Design review of a nanobody against a putative Bacillus quinol monooxygenase

The target was a putative quinol monooxygenase from Bacillus, possibly one domain of the full protein. The site combined a strand near its N-terminus with neighbouring helices and the end of the chain.

Target sequence: MIIIHAIFQVDPAKKQSFLEEIQPLLHGSREESGNVSYDLYKDTEKENVYTMVEVWKDGEAVASHNTSEHFTSFVRACL

Starting nanobody: DVQLQASGGGSVQAGGSLRLSCVASQNVPLDHEAGWYRQVPGSQRERVALITRLFTEYAGSVEGRFTISRDNAKNSIYLQMNNLKPEDSAVYYCRAYYRRFYWGQGTQVTVSS

Co-folded model of the target and the binder:
Amino acid sequence: MIIIHAIFQVDPAKKQSFLEEIQPLLHGSREESGNVSYDLYKDTEKENVYTMVEVWKDGEAVASHNTSEHFTSFVRACL
Amino acid sequence: DVQLQASGGGSVQAGGSLRLSCVASQNVPLDHEAGWYRQVPGSQRERVALITRLFTEYAGSVEGRFTISRDNAKNSIYLQMNNLKPEDSAVYYCRAYYRRFYWGQGTQVTVSS
């Protein structure tokens, strides 16, 4: 079991776009067979910081996630 | 030829610093999405840091110690790696998006205790 914390430092001017674009990523990630959980949290003290807390079955699940359509689509949408 | 070139790896003692560089050819602008990944033998590549137009993202294990930055004039991204630990030892790869994803060749980072 692999637990990952991904820390996002979001441009204040782009926060709404970030929150809109991340929704398909959340849904797609939770549908992966190797995903145990995938949840986005807001930092209560840092206005523009979010943490994704991810739990995966193994390293292959993590590697598959990093090449998935929902992850690559999220990155492209943030271009 | 090679579209992305990563460099700056080396050997350093724990607590030390290194700065990785990734330069892209002109036909792969680094002004949209780029990032750093690392791989330990026998394991999958893991995302270390990502820079986009909306955010920077760090793996929790490196947050506060590593800083990704971009220099559009030099078509380059960097990874400043401070307070290095033995568990940071890996081959580091840069990746960028321009119409498709491109990977650089790896640069070895070795941190000894």

All structures and binding effects described here came from computational prediction, with no laboratory measurement. Numbering is sequential along each chain and follows no antibody scheme.

At the start, the backbone of binder residues L54, T56, Y58 and G60, in and just after CDR2, hydrogen-bonded to that of target D11, Q9, I7 and H5, respectively. CDR1 lay against target V75 and L79. Each variant was made from, and compared with, the best design up to that point, called the reference.

The E57→D variant ranked below the reference for predicted binding. The CDR2 glutamate had rested against target A6 and F8, whereas the variant could not be placed reliably. Aspartate may have offered too little hydrocarbon to this nonpolar patch.

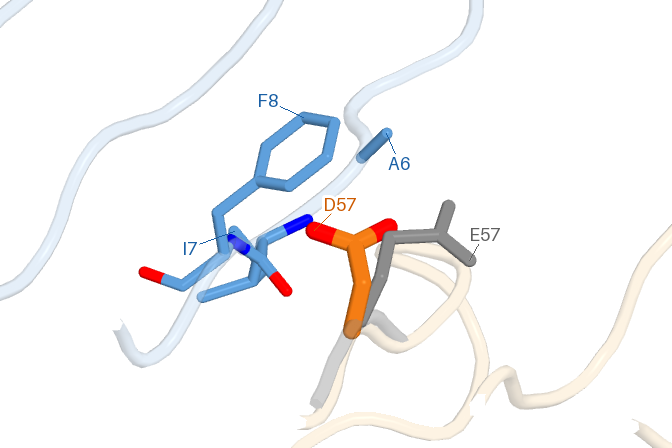
E57→D laid onto the earlier pose, with the old side chain gray, the new one orange, and target A6, I7 and F8 blue. These views use one predicted model apiece and draw its polar contacts as dashes; some don't hold up in repeat predictions, and the text doesn't count them.

F55→M, also in CDR2, was predicted to make binding far looser. Phenylalanine had sat among target F8, V10, F18, F74 and C78, and methionine gave no dependable binding mode. A flexible chain was probably a poor substitute for a ring in this aromatic pocket.

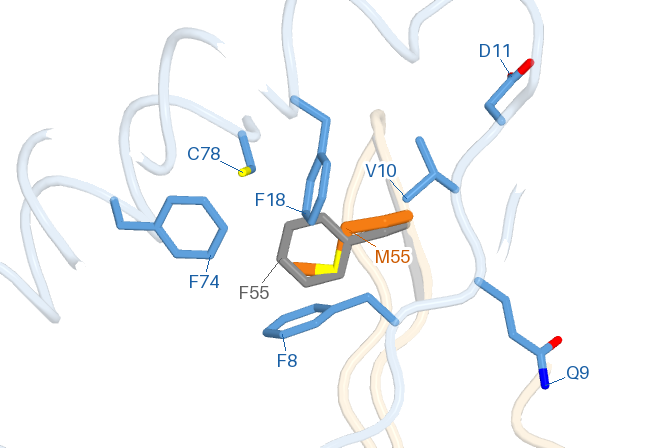
F55→M with target F8, V10, F18, F74 and C78.

Applied to CDR1, E33→I was predicted to be highly detrimental. Glutamate had touched target V75 and L79, and with isoleucine the binder's placement became uncertain. Those hydrophobic neighbours did not explain the loss.

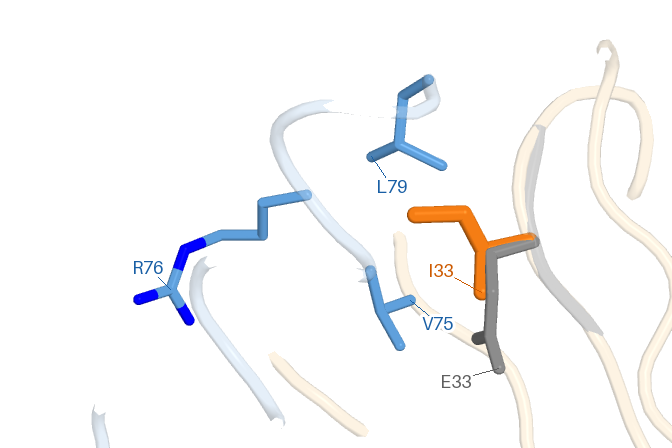
E33→I laid onto the earlier pose, near target V75, R76 and L79.

With L54→Y, the modelled association seemed to improve, and this variant became the reference. The CDR2 tyrosine kept leucine's backbone bond to target D11 and its contacts with K14 and C78, while also reaching S17 and F18. The larger ring plausibly covered more of that helical surface.

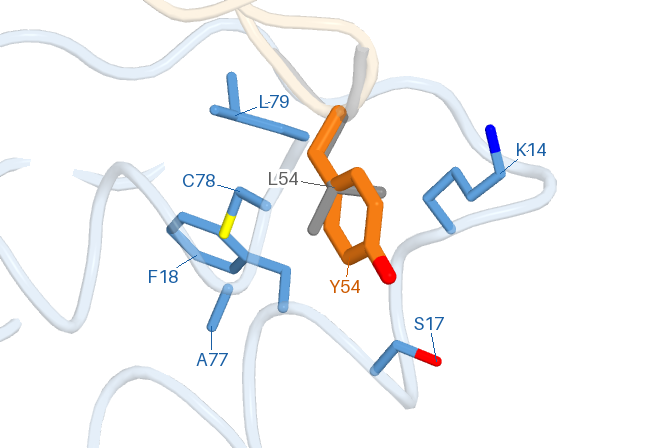
L54→Y with target K14, S17, F18 and C78.

With E33→Y and E57→Y together, predicted binding weakened sharply. The glutamates had met target V75 and the A6/F8 patch, respectively, but no reliable complex emerged with the tyrosines. Either bulky ring, or both, could have been responsible.

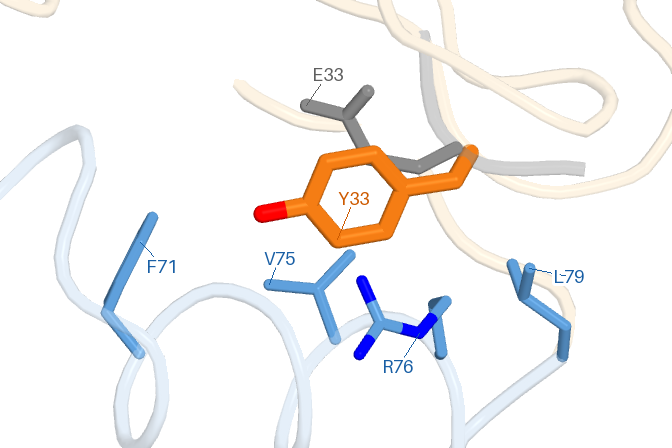
E33→Y laid onto the earlier pose, near target F71, V75 and L79.

Compared with the reference, the variant carrying T52→I and E57→L ranked higher for predicted binding, and both CDR2 mutations were kept. Binder I52 added target L79 to threonine's contact with C78, while binder L57 added target I7 to A6 and F8. Better hydrophobic matching apparently outweighed lost contacts between binder Q44 and target A63, and between binder F101 and target T72.

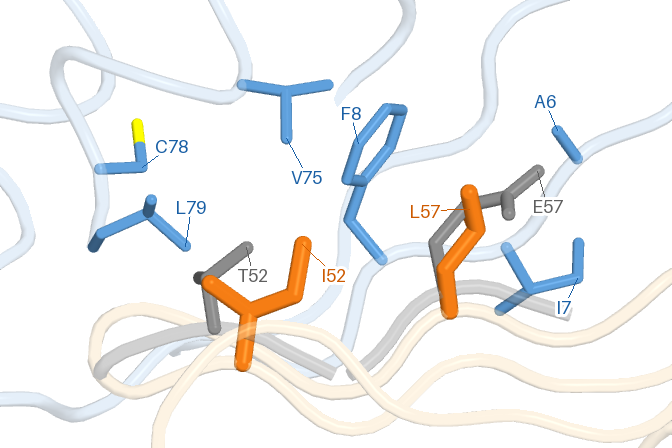
T52→I and E57→L with target A6, I7, F8, C78 and L79.

Pairing F55→I with A59→Q in CDR2 gave much looser computed binding. Isoleucine stayed in the pocket but lost target V10, and binder position 59 only grazed target H5 before and after. Binder Y54 gained target V10 but lost S17 and a backbone bond to C78, while binder L57 lost target I7. An underfilled pocket was a plausible cause, although the mutations were not separated.

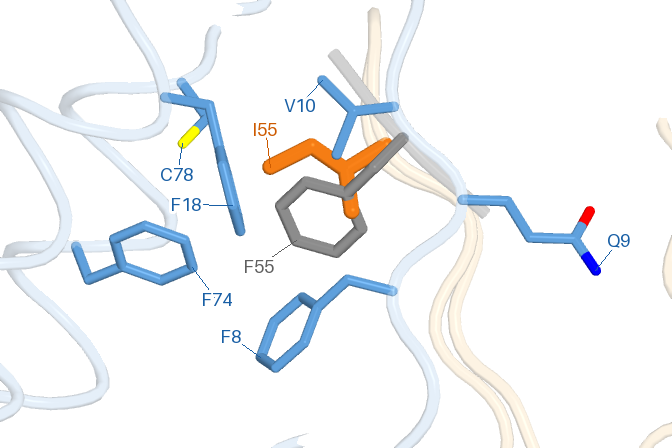
F55→I with target F8, V10, F18, F74 and C78.

Applied together, L57→I and A59→V were predicted to be detrimental. Isoleucine kept target A6 and F8 but lost I7, valine remained at the fringe of target H5, and binder Y54 lost target F18. Branching close to the backbone, which both mutations introduced, may have disturbed the fit along the strand.

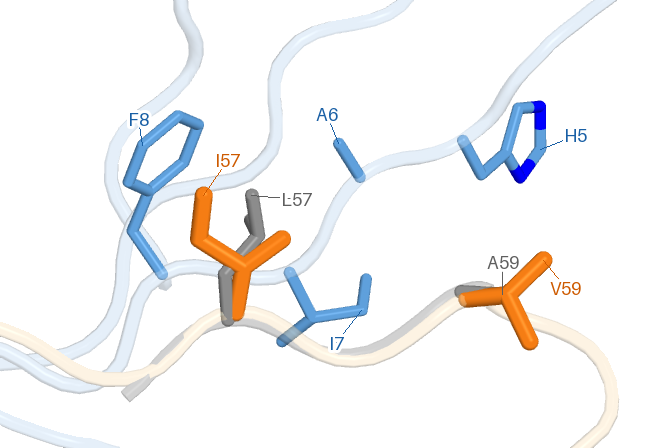
L57→I and A59→V with target H5, A6, I7 and F8.

With R53→Y and Y54→F in CDR2, the modelled association seemed to deteriorate. Binder Y53 lay against target K14 and L79 but lacked arginine's hydrogen bond to the L79 backbone. Binder F54 preserved the contacts of the tyrosine it replaced. The contacts thus changed at position 53, but a cost from removing the hydroxyl at 54 could not be excluded.

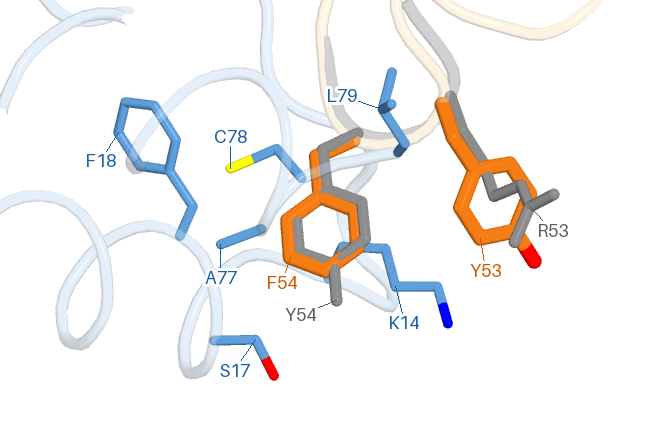
R53→Y and Y54→F with target K14, S17, F18, C78 and L79.

With L57→Y, predicted binding fell steeply. Tyrosine still met target A6 and F8 but gave up leucine's contact with I7. Its long, rigid ring was probably harder to accommodate beside the paired backbones.

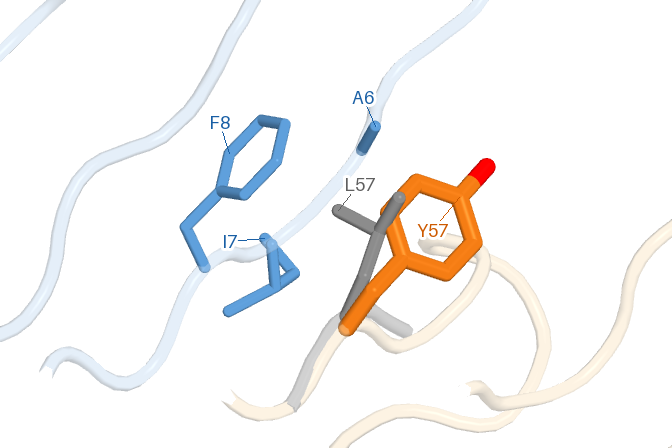
L57→Y with target A6, I7 and F8.

The L57→E variant, which restored the starting residue, ranked below the reference for predicted binding. The binder shifted, and position 57 left target A6, I7 and F8 to form salt bridges with K15 and K42, a hydrogen bond to Y50 and a contact with L19. These polar interactions apparently did not compensate, supporting a contribution from leucine itself in the earlier double mutation.

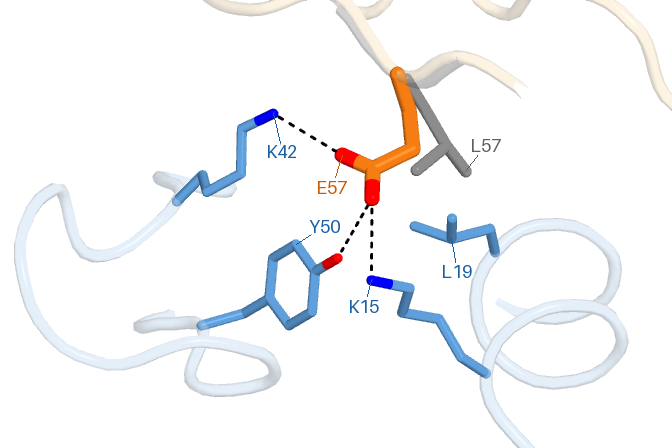
L57→E with the old binder laid onto the new pose, near target K15, L19, K42 and Y50.

The reversal I52→T was predicted to loosen binding. Isoleucine had pressed against target C78 and L79, whereas the smaller, more polar threonine only skimmed them and V75. Both halves of the earlier double mutation therefore appeared to matter.

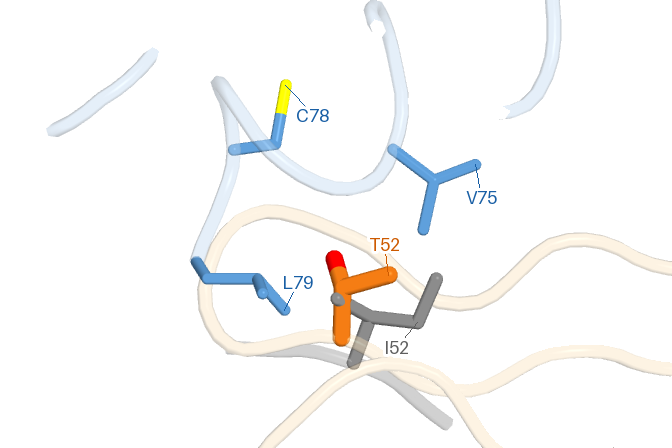
I52→T with target V75, C78 and L79.

Applied to the reference, Y54→E with A59→Q was predicted to harm binding. Glutamate kept the backbone bonds to target D11 and C78, but lost S17 and F18 and brought its negative charge near E21. Binder Q59, like alanine, hardly reached target H5, and binder E63 gained a hydrogen bond to target Q9. Lost ring contacts and charge repulsion were likely causes, though glutamine could have contributed.

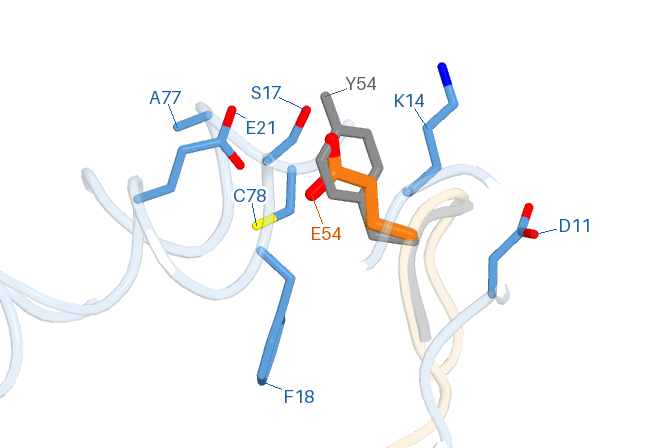
Y54→E with target D11, K14, S17, F18, E21 and C78.

With H32→G in CDR1, the computed association seemed to strengthen, making this the new reference. Histidine had leaned on target L79, which glycine scarcely reached. The contacts did not explain the gain, although glycine might have relieved crowding or let the loop relax.

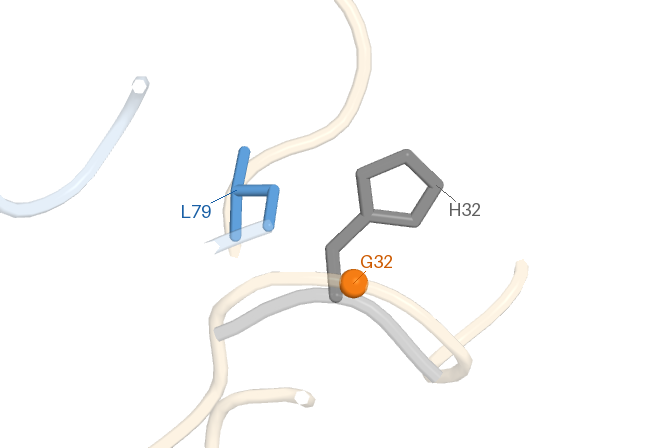
H32→G with target L79.

With E33→Y alone, predicted binding weakened greatly. Tyrosine touched target V75 as glutamate had, and binder Y97 gained target L79, but binder I52 and L57 lost target V75 and I7, respectively. Together with the isoleucine result, this suggested that glutamate supported the surrounding interface in a way these more hydrophobic residues could not.

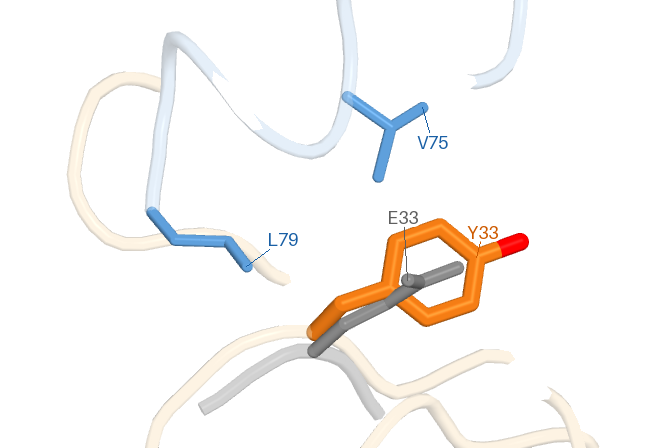
E33→Y with target V75 and L79.

Benchmarked against the reference that now carried G32, the L57→Y variant ranked far lower for predicted binding. It again kept target A6 and F8 and lost I7, so the CDR1 change had apparently done nothing to accommodate the ring.

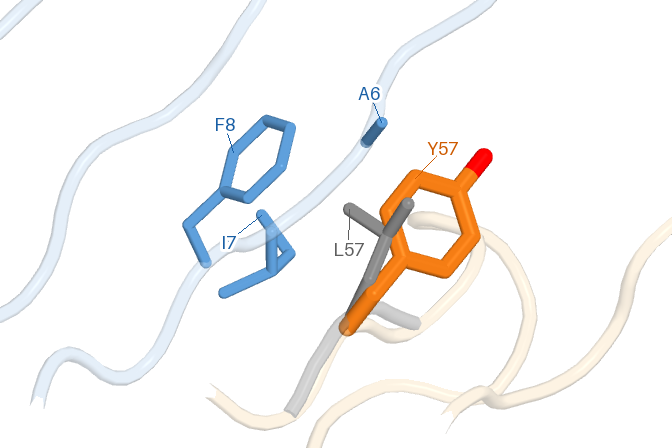
L57→Y beside target A6, I7 and F8.

Y58→S in CDR2 gave looser predicted binding. Serine preserved the backbone bond to target I7 but lost tyrosine's contact with Q9. The ring evidently added something beyond strand pairing, perhaps by covering the glutamine side chain.

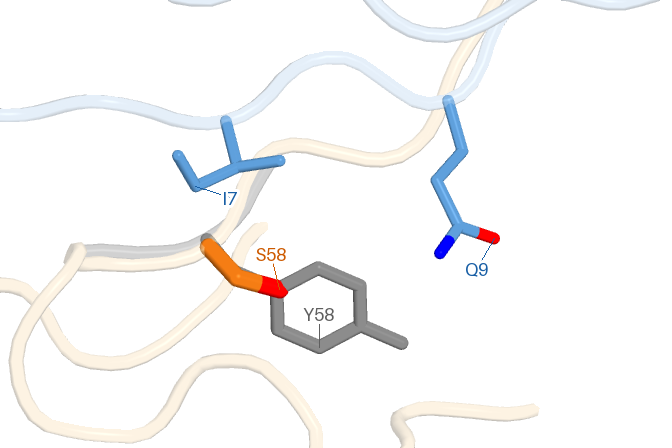
Y58→S with target I7 and Q9.

Applied to this binder, R53→A was predicted to be roughly neutral, and the reference kept arginine. Alanine still touched target L79, losing both the hydrogen bond to its backbone and the positive charge near target K14. The lost bond and the relieved repulsion may have cancelled out.

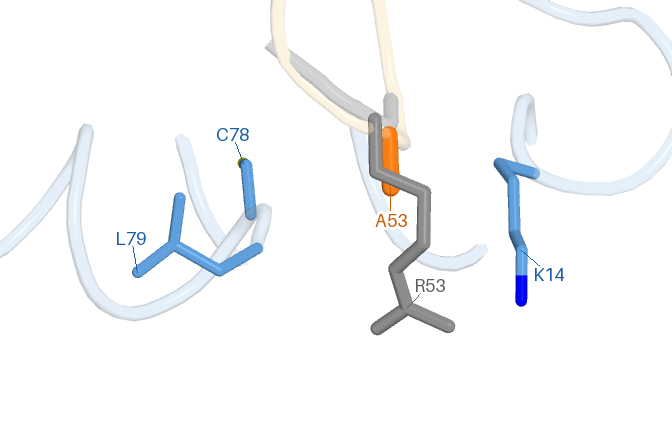
R53→A with target K14, C78 and L79.

The best design overall carried H32→G, T52→I, L54→Y and E57→L. It ranked far above the starting nanobody for predicted binding, and its interface was modelled with confidence.

Final nanobody: DVQLQASGGGSVQAGGSLRLSCVASQNVPLDGEAGWYRQVPGSQRERVALIIRYFTLYAGSVEGRFTISRDNAKNSIYLQMNNLKPEDSAVYYCRAYYRRFYWGQGTQVTVSS

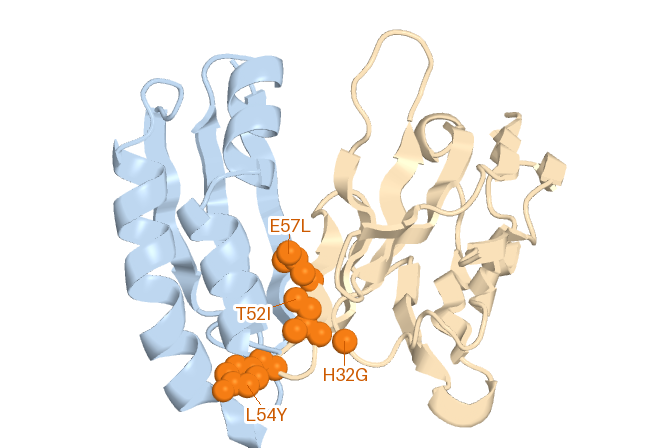
The whole final complex, with the target pale blue, the binder pale orange and the side chains that differ from the start as orange spheres.

For this target, the predictions favored a binder whose backbone at positions 54, 56, 58 and 60 paired with the target from H5 to D11, with well-fitted hydrophobic side chains alongside. They preferred phenylalanine at binder position 55 for the aromatic pocket, tyrosine at 54 to reach target S17 and F18, and tyrosine at 58 over target Q9. Isoleucine suited binder position 52, against target V75, C78 and L79, and leucine suited 57, across target A6, I7 and F8. In CDR1 they favored glycine at 32 and glutamate at 33, for reasons the contacts left unclear, while CDR2 position 53 accepted either arginine or alanine.

The predictions argued against isoleucine or tyrosine at binder position 33, threonine at 52, methionine at 55, acidic residues or tyrosine at 57, and serine at 58. Tyrosine at 53, glutamate at 54, isoleucine at 55 or 57, and larger residues at 59 also looked unpromising, but appeared only in paired mutations.